# Helix and strand contacts of a minibinder on NADH-quinone oxidoreductase subunit C

## The starting complex

The target was NADH-quinone oxidoreductase subunit C from a Bacillota bacterium, possibly a single domain of it. The binder was a 73-residue minibinder. Every contact and outcome below is a structure prediction model's reading of the interface; none was measured in a laboratory.

Target sequence: MPQVQVAPGQLAAVARWLKDRGFNMLVDVGGVDYLPRKPRFEVVYHLLALPQLWRLRLRVPVEEDEAEVPTVSDVWPSAAAAEREVWDLFGIRFAGHPNLTRILMPDDWVGHPLRKDYPLQGPRAQLPAHAAERNRYHAPKLPGDPPGTAGLPGGAKGGK

Starting binder sequence: SVREEIRRYLRFTLDLADYLQARDPNVEVIVTFRPEANPGLRVTITVRVYVDENGRIITIIRIIIEPATPDDQ

Computed backbone of the complex, before any changes:
Amino acid sequence: MPQVQVAPGQLAAVARWLKDRGFNMLVDVGGVDYLPRKPRFEVVYHLLALPQLWRLRLRVPVEEDEAEVPTVSDVWPSAAAAEREVWDLFGIRFAGHPNLTRILMPDDWVGHPLRKDYPLQGPRAQLPAHAAERNRYHAPKLPGDPPGTAGLPGGAKGGK
Amino acid sequence: SVREEIRRYLRFTLDLADYLQARDPNVEVIVTFRPEANPGLRVTITVRVYVDENGRIITIIRIIIEPATPDDQ
């Protein structure tokens, strides 16, 4: 699969250019934490040109200090939910996003659990006391969890 | 052939760099692919466009051909 790497400041223009050249489907958006490497983060986009079935990976390295890229949800509407997932899990912001709120973790979750420096024992082990208290014994709710289910780890099989 | 594939991806990379240069005086586009003609290779095309201190537009093209690795997925 061919890959294109561009800077965050160029992403909005690249997204429009690729859309106009026939890349009409955004398959997914992902985040990567390369700690301790710099740039620490990367946002990865998988694109498809239909009906030709041309695949493209777009890679955007992101510095930790200003961990932000422009949204591409105005180019591919499916990006809106995927960008929320990346922000929720990695804390990479999406400038201009219509509603950048948690989607996988509970609304009151503290921190970003897929960061390499996130505590392994859960938030209360490494967070300020008030944050650890909010996360204690409240398993994260995932999209599709039944009402009243406390999510992981006791709800893991239902977390599909 | 590998040469024909490099020519196609270079054109793609230059077209994108030209589009971006109209918006930003400093552009870097990096395109990586595995040639269908020889999937054991990885080709990396880097195009940098910038304005020097005399106001001249400078384009630098770098093409690296190397053995593909399992991490080229």

The starting design met the target through its first helix and first strand. On the helix, binder Tyr9 sat against target Pro2, and Phe12 against target Val4, Trp17 and Leu18. Leu16 and Tyr19 also leaned on target Trp17, with Tyr19 reaching target Ala13 as well, while Leu20 covered target Gln10, Ala13 and Val14. On the strand, the backbones of Ile30 and Thr32 hydrogen-bonded with those of target Gln5 and Gln3, and Phe33 rested on target Pro2. The backbone of Asn26, in the loop before the strand, hydrogen-bonded to target Gln10.

Each candidate below was compared with the template, meaning the best design up to that point.

## The helix face and the start of strand 1

The first candidate carried p.Tyr9Leu, p.Asp15Leu, p.Val31Ile and p.Phe33Lys. In the template, Tyr9 and Phe33 both contacted target Pro2, Asp15 lay at the fringe of target Trp17 and Arg21, and Val31 made slight contact with target Gln3 and Val4. Against the template, the combination was predicted to lose on binding by a wide margin, and the template stayed as it was. The variant's placement was too uncertain for its contacts to be read. Losing two aromatic rings near Pro2 and an acid near Arg21 may have contributed, but the changes were not separated.

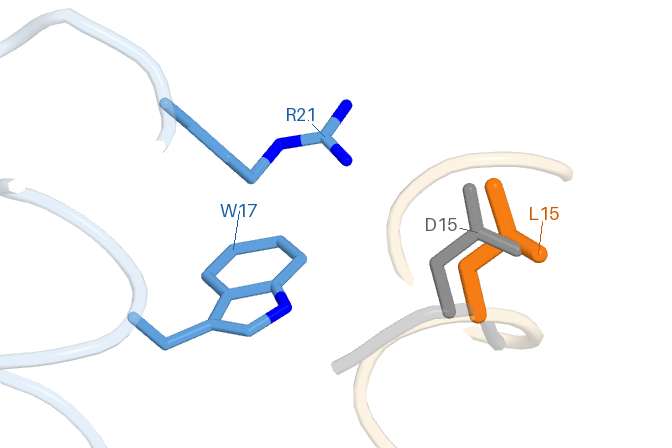
Close-up of p.Asp15Leu, with the variant laid onto the earlier design's pose: old side chain gray, new one orange, target Trp17 and Arg21 blue. Only one of the repeated predictions is pictured each time, with dashes for its possible hydrogen bonds; some don't hold up in repeat predictions, and the text doesn't count them.

The next candidate carried p.Val27Phe alone. Val27, at the start of strand 1, only grazed target Gln10. The change seemed to help, a plain predicted gain, and the new design became the template. Phe27 now packed against target Gln10, although the neighboring Asn26 backbone lost its hydrogen bond to that same residue. The larger side chain probably offered more surface to Gln10 than valine could.

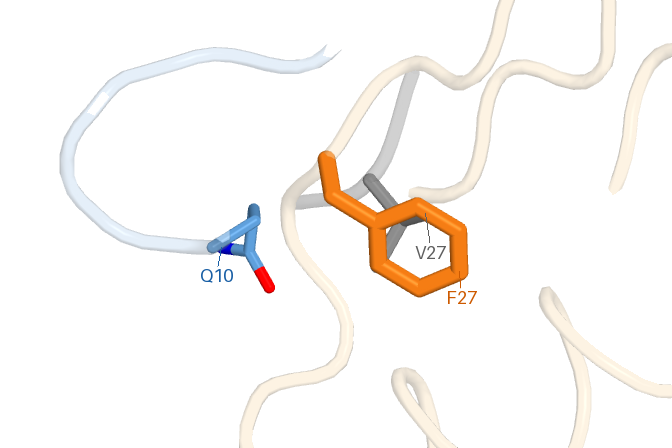
Close-up of p.Val27Phe with target Gln10.

A four-part candidate followed: p.Tyr19Glu, p.Glu28Phe, p.Thr32Ile and p.Pro70Asp. Tyr19 packed on target Ala13 and Trp17, Glu28 lightly touched target Gln5 and Val6, Thr32 paired with target Gln3 through its backbone, and Pro70 had no lasting target contact. With these changes, the binder was expected to show a large loss in affinity relative to the template, which was kept. No reliable placement emerged. Putting a charge where Tyr19 had met Ala13 and Trp17 is a plausible contributor, though any of the four could have mattered.

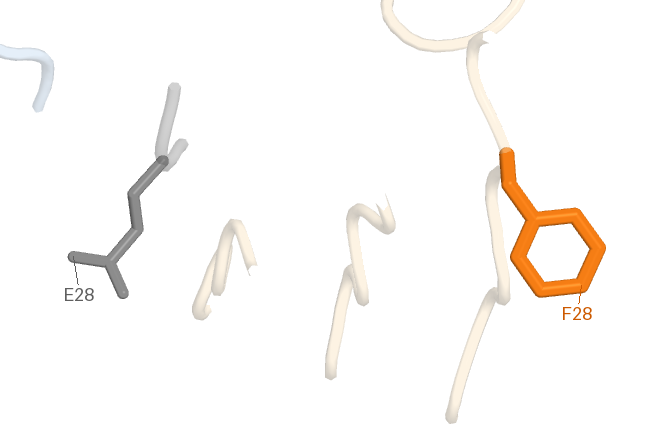
Close-up of p.Glu28Phe, with the variant laid onto the earlier design's pose; no target residue is close enough to be drawn.

The next candidate tested p.Phe12Trp. Phe12 packed on target Val4, Trp17 and Leu18 from the middle of the helix. For this change against the target, the prediction was essentially no effect, and the template was retained. Trp12 kept all three contacts and added target Leu56. The likely reading is that either large aromatic side chain suits this nonpolar patch, with the extra contact bringing no clear benefit.

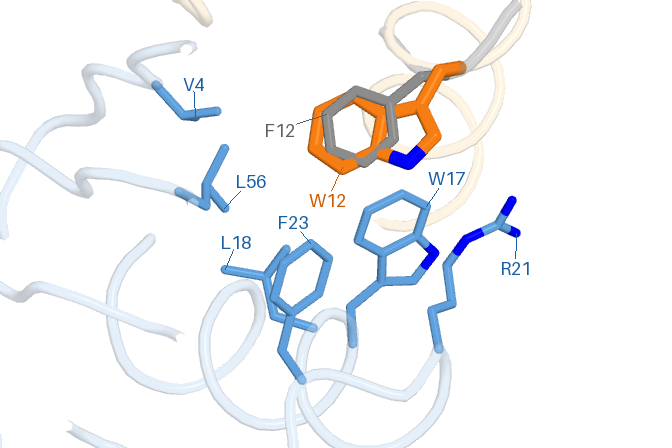
Close-up of p.Phe12Trp with target Val4, Trp17, Leu18, Arg21, Phe23 and Leu56.

## Strand 1 beside Gln5 and the helix beside Arg21

The candidate p.Ile30Trp changed a strand residue that packed on target Gln5 and also paired with it backbone to backbone. It was classed as affinity-reducing by prediction, a plain loss, and was not carried forward. Trp30 kept both interactions, and neighboring Val29 gained packing on target Val6. The listed contacts therefore do not explain the loss; the bulk of tryptophan may simply be poorly tolerated here.

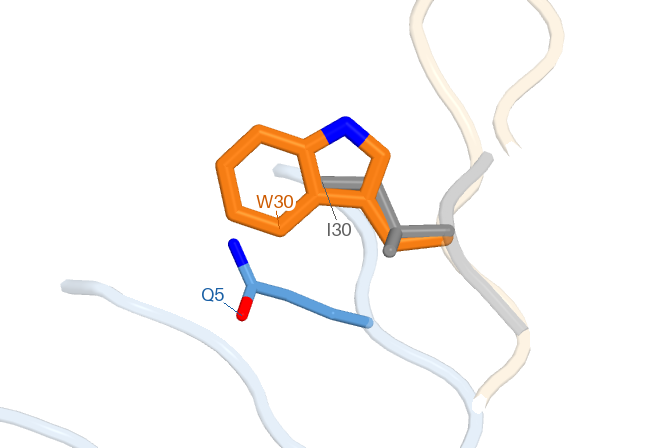
Close-up of p.Ile30Trp with target Gln5.

The candidate p.Asp15Trp altered the helix position that, in the current template, formed a salt bridge with target Arg21. Against the template, it was predicted to lose heavily on binding, so the template did not change. Trp15 packed on target Trp17 and Arg21, and the Tyr19 side chain gained a hydrogen bond to the backbone of target Ala13. These additions evidently did not compensate in the model. Loss of the negative charge facing Arg21 is the likely reason.

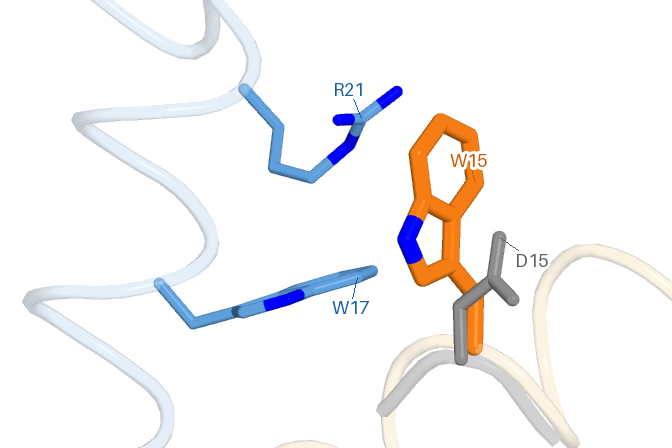
Close-up of p.Asp15Trp with target Trp17 and Arg21.

The next candidate combined p.Leu16Tyr, p.Leu20Val, p.Glu28Gln and p.Val29Ile. Leu16 packed on target Trp17 and Leu20 on target Val14, while Glu28 and Val29 made only light contact with the target strand around Gln5 and Val6, Val29 also brushing Val4. Together the changes seemed to hurt, with a large predicted loss, and the template stood. The modelled placement was not dependable enough to give new contacts. Altered side-chain size at the two helix leucines may have disturbed their packing, but the cause was not isolated.

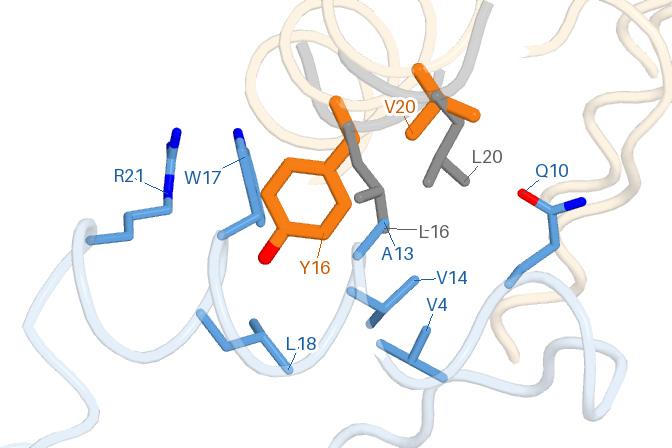
Close-up of p.Leu16Tyr and p.Leu20Val, with the variant laid onto the earlier design's pose, and target Val4, Gln10, Ala13, Val14, Trp17, Leu18 and Arg21.

The candidate p.Asn26Asp addressed the loop residue just before strand 1, which made only marginal contact with target Gln10 in this template. After the change, the binder was expected to show near parity in affinity with the template, which was kept. Asp26 touched Gln10 just as lightly. A position with so little contact would plausibly be insensitive to this small change.

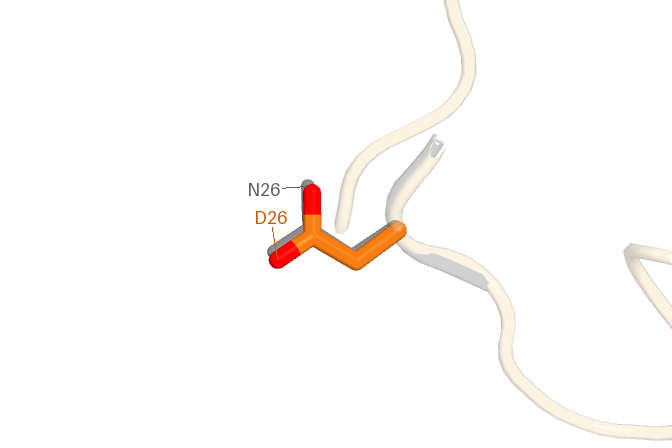
Close-up of p.Asn26Asp; no target residue is close enough to be drawn.

## The strand edge and its neighbors

The candidate p.Val29Gln replaced a strand residue lying lightly against target Val4, Gln5 and Val6. For this change against the target, the prediction was strongly unfavorable, and the template was unchanged. Gln29 still brushed Val4 and Gln5 but no longer Val6. The whole pose shifted, and Val31 came to pack on target Val4. A polar side chain is probably a poor match for surroundings that include two valines.

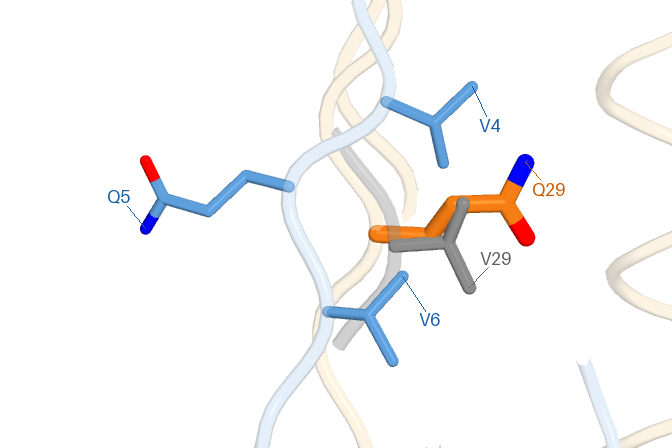
Close-up of p.Val29Gln with target Val4, Gln5 and Val6.

The candidate p.Ile30Tyr returned to the residue that packed on, and paired with, target Gln5. It was classed as affinity-reducing by prediction, again a plain loss, and was set aside. As with tryptophan, both Gln5 interactions persisted and Val29 gained packing on target Val6. The contacts again leave the loss unexplained, although it is consistent with a large aromatic ring being unwelcome at this position.

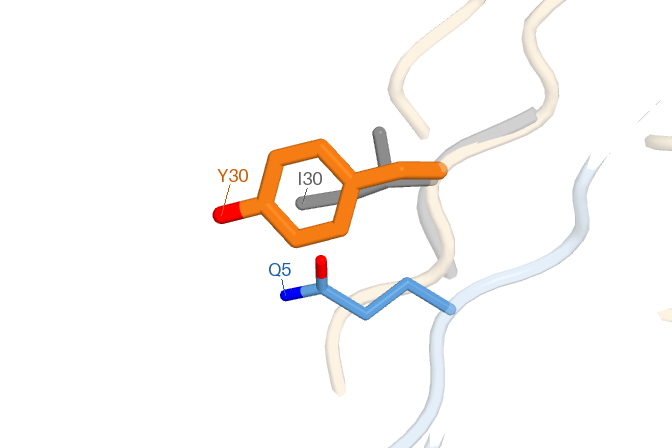
Close-up of p.Ile30Tyr with target Gln5.

The next candidate joined p.Tyr9Phe, p.Gln21Asn, p.Phe27Val and p.Thr59Ile. Tyr9 packed on target Pro2 and Phe27 on target Gln10; Gln21 and Thr59 had no steady target contact. Against the template, the set was predicted to lose on binding, a plain difference, so the template remained. Phe9 preserved the Pro2 contact, Val27 fell back to grazing Gln10, and the other two positions still made no steady contact. The weakened Gln10 packing is a likely contributor, though the other changes cannot be excluded.

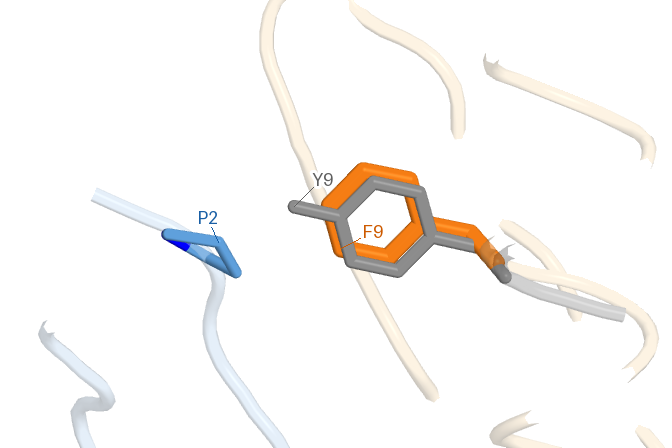
Close-up of p.Tyr9Phe with target Pro2.

Another combination brought p.Tyr9Trp, p.Asp15Arg, p.Glu28Gln and p.Phe33Trp. Tyr9 and Phe33 packed on target Pro2, Asp15 held its salt bridge with target Arg21, and Glu28 lightly touched target Gln5 and Val6. The combined change seemed to hurt badly in the predictions, and the template was kept. Trp9 held Pro2 and added target Leu56, Trp33 stayed on Pro2, and Gln28 behaved like its predecessor. Arg15, however, placed a positive charge close to Arg21, and that repulsion is a likely part of the loss.

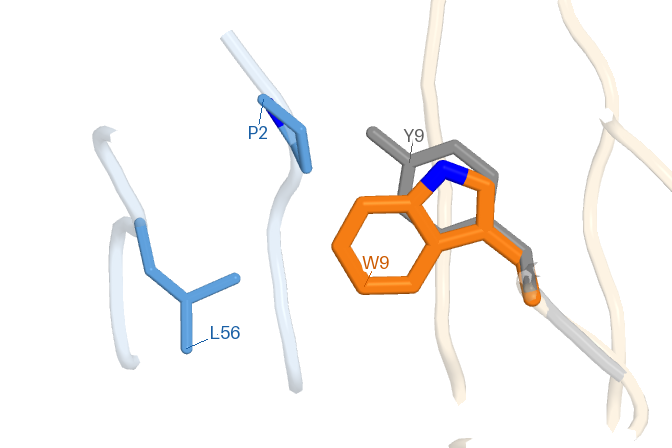
Close-up of p.Tyr9Trp, with the old binder laid onto the new pose, and target Pro2 and Leu56.

The next candidate combined p.Asn26Asp, p.Glu28Thr, p.Val29Ala and p.Ile30Phe. Asn26 grazed target Gln10, Glu28 and Val29 lay lightly along the target strand around Gln5 and Val6, with Val29 also touching Val4, and Ile30 packed on and paired with target Gln5. With these changes, the binder was expected to show a large loss in affinity relative to the template, which was not replaced. Asp26 matched the old contact, Thr28 additionally brushed target Ala7, Ala29 lost its touch on Val4, and Phe30 kept both Gln5 interactions. The smaller alanine and bulkier phenylalanine may both have fitted poorly, but their shares are unknown.

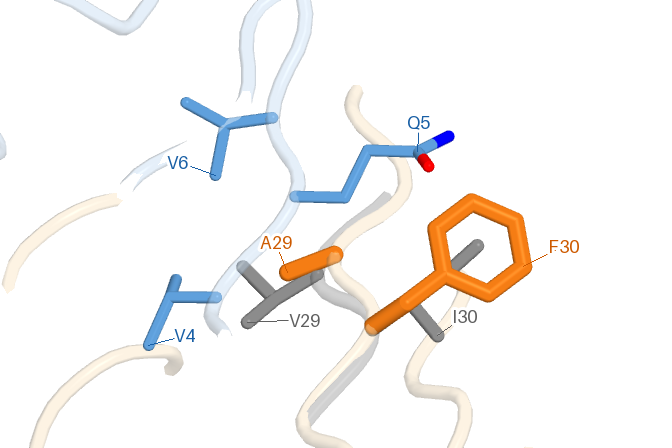
Close-up of p.Ile30Phe and p.Val29Ala with target Val4, Gln5 and Val6.

## The chain end, the acidic helix position and the outer surface

The candidate p.Gln73Pro changed the binder's last residue, whose backbone hydrogen-bonded to target Arg57. For this change against the target, the prediction was roughly no effect, and the template stayed in place. Pro73 lost that bond but packed on target Gln3, as did Thr32. The new packing may have offset the lost hydrogen bond.

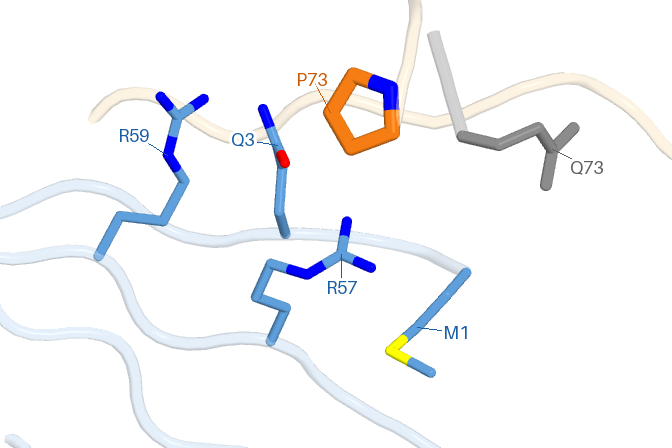
Close-up of p.Gln73Pro with target Met1, Gln3, Arg57 and Arg59.

The candidate p.Asp15Glu kept an acid at the helix position that formed a salt bridge with target Arg21. It was classed as about affinity-neutral by prediction and was not carried forward. Glu15 formed the same salt bridge. Retention of the negative charge probably explains why the longer side chain made little difference.

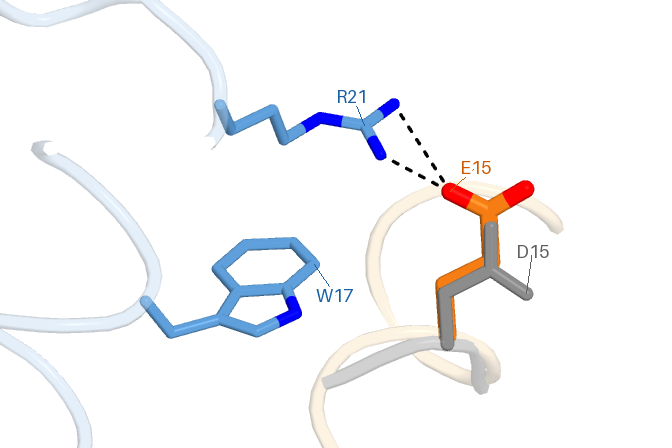
Close-up of p.Asp15Glu with target Trp17 and Arg21.

The next candidate combined p.Arg7Leu, p.Phe12Trp, p.Gln21Ile and p.Ile60Glu. Phe12 packed on target Val4, Trp17 and Leu18; the other three residues had no steady target contact. Against the template, the combination was predicted to win on binding, a plain gain, and it became the new template. Trp12 kept the three contacts of Phe12, positions 7, 21 and 60 remained without steady contact, and Val29 gained packing on target Val6. The contacts do not settle the cause: p.Phe12Trp alone had been about neutral, and the same Val29 packing had accompanied losing changes at Ile30.

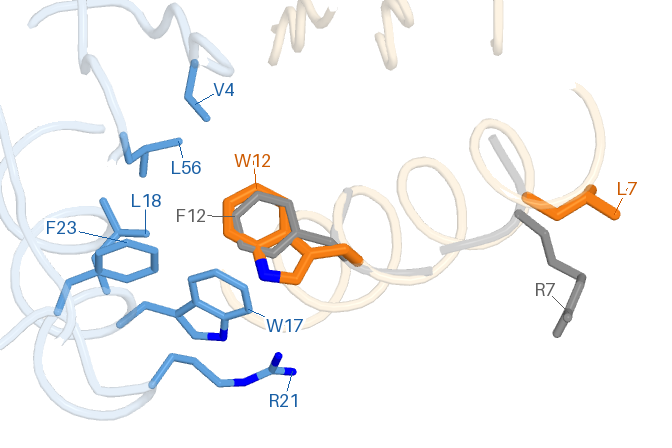
Close-up of p.Phe12Trp and p.Arg7Leu with target Val4, Trp17, Leu18, Arg21, Phe23 and Leu56.

The candidate p.Phe27Leu changed the strand residue that packed on target Gln10. The change seemed to hurt, a plain predicted loss, and the template was retained. Leu27 only skimmed Gln10, while Leu20 gained packing on target Ala13. The smaller, non-aromatic side chain likely covered Gln10 less well.

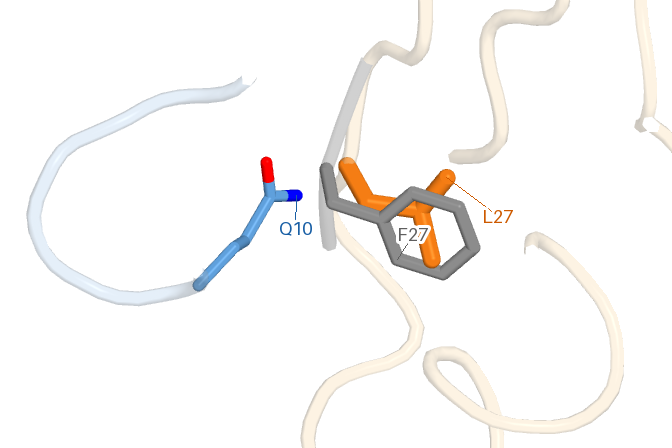
Close-up of p.Phe27Leu with target Gln10.

A further candidate carried p.Asp15Tyr, p.Glu28Asp, p.Phe33Asp and p.Gln73Val. Asp15 formed the salt bridge with target Arg21, Glu28 touched target Gln5 and Val6 lightly, Phe33 packed on target Pro2, and Gln73 made faint contact with target Met1, Gln3 and Arg57. After these changes, the binder was expected to show a large loss in affinity relative to the template, which stayed as it was. No new contacts could be read with confidence. Removing the acid opposite Arg21 may have contributed, as may the charge introduced beside Pro2.

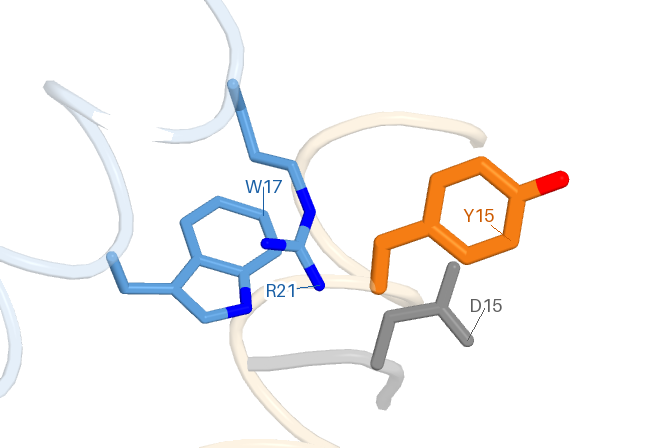
Close-up of p.Asp15Tyr, with target Trp17 and Arg21.

## The final complex

The best design overall was the template carrying p.Arg7Leu, p.Phe12Trp, p.Gln21Ile, p.Val27Phe and p.Ile60Glu. Its predicted affinity was far better than that of the starting design.

Final binder sequence: SVREEILRYLRWTLDLADYLIARDPNFEVIVTFRPEANPGLRVTITVRVYVDENGRIITEIRIIIEPATPDDQ

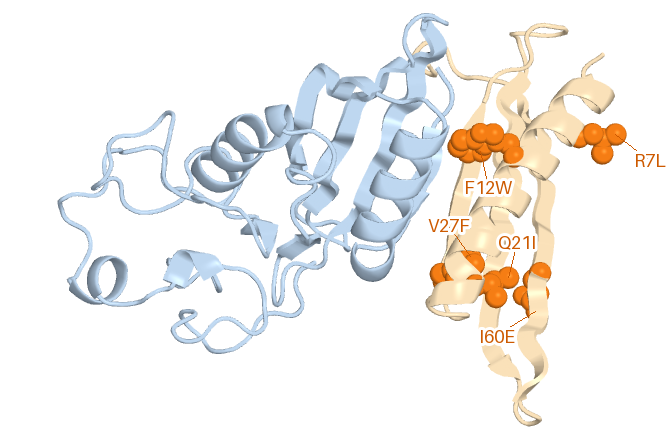
The whole final complex, with the target pale blue, the binder pale orange, and the side chains that differ from the start shown as orange spheres.

## What this target wants from a binder

The predictions favor an acid at binder position 15, facing target Arg21. Aspartate and glutamate were about equal, tryptophan alone was much worse, and leucine, arginine and tyrosine appeared only in combinations that lost heavily.

At position 27, they favor phenylalanine against target Gln10. Valine was worse in the original comparison and leucine was worse later. Position 12 suits a large aromatic residue over target Val4, Trp17 and Leu18, with phenylalanine and tryptophan about equal when compared directly.

Along strand 1, the predictions favor keeping Ile30, whose backbone pairs with target Gln5. Tryptophan and tyrosine each lost there despite preserving the contacts, and phenylalanine occurred in a losing combination. Val29 is also best kept: glutamine was much worse alone, while isoleucine and alanine were tested only within losing sets.

Tyr9 and Phe33 at target Pro2, and Leu16, Tyr19 and Leu20 along the target helix, form much of the remaining contact surface. Keeping them is the cautious choice, but their changes were never tested alone. Positions 26 and 73 tolerated the single changes tried. The benefit of the combined changes at positions 7, 12, 21 and 60 is still unassigned. Above all, the predictions advise against giving up the negative charge opposite Arg21, putting a polar side chain at position 29, or placing a bulky aromatic at position 30.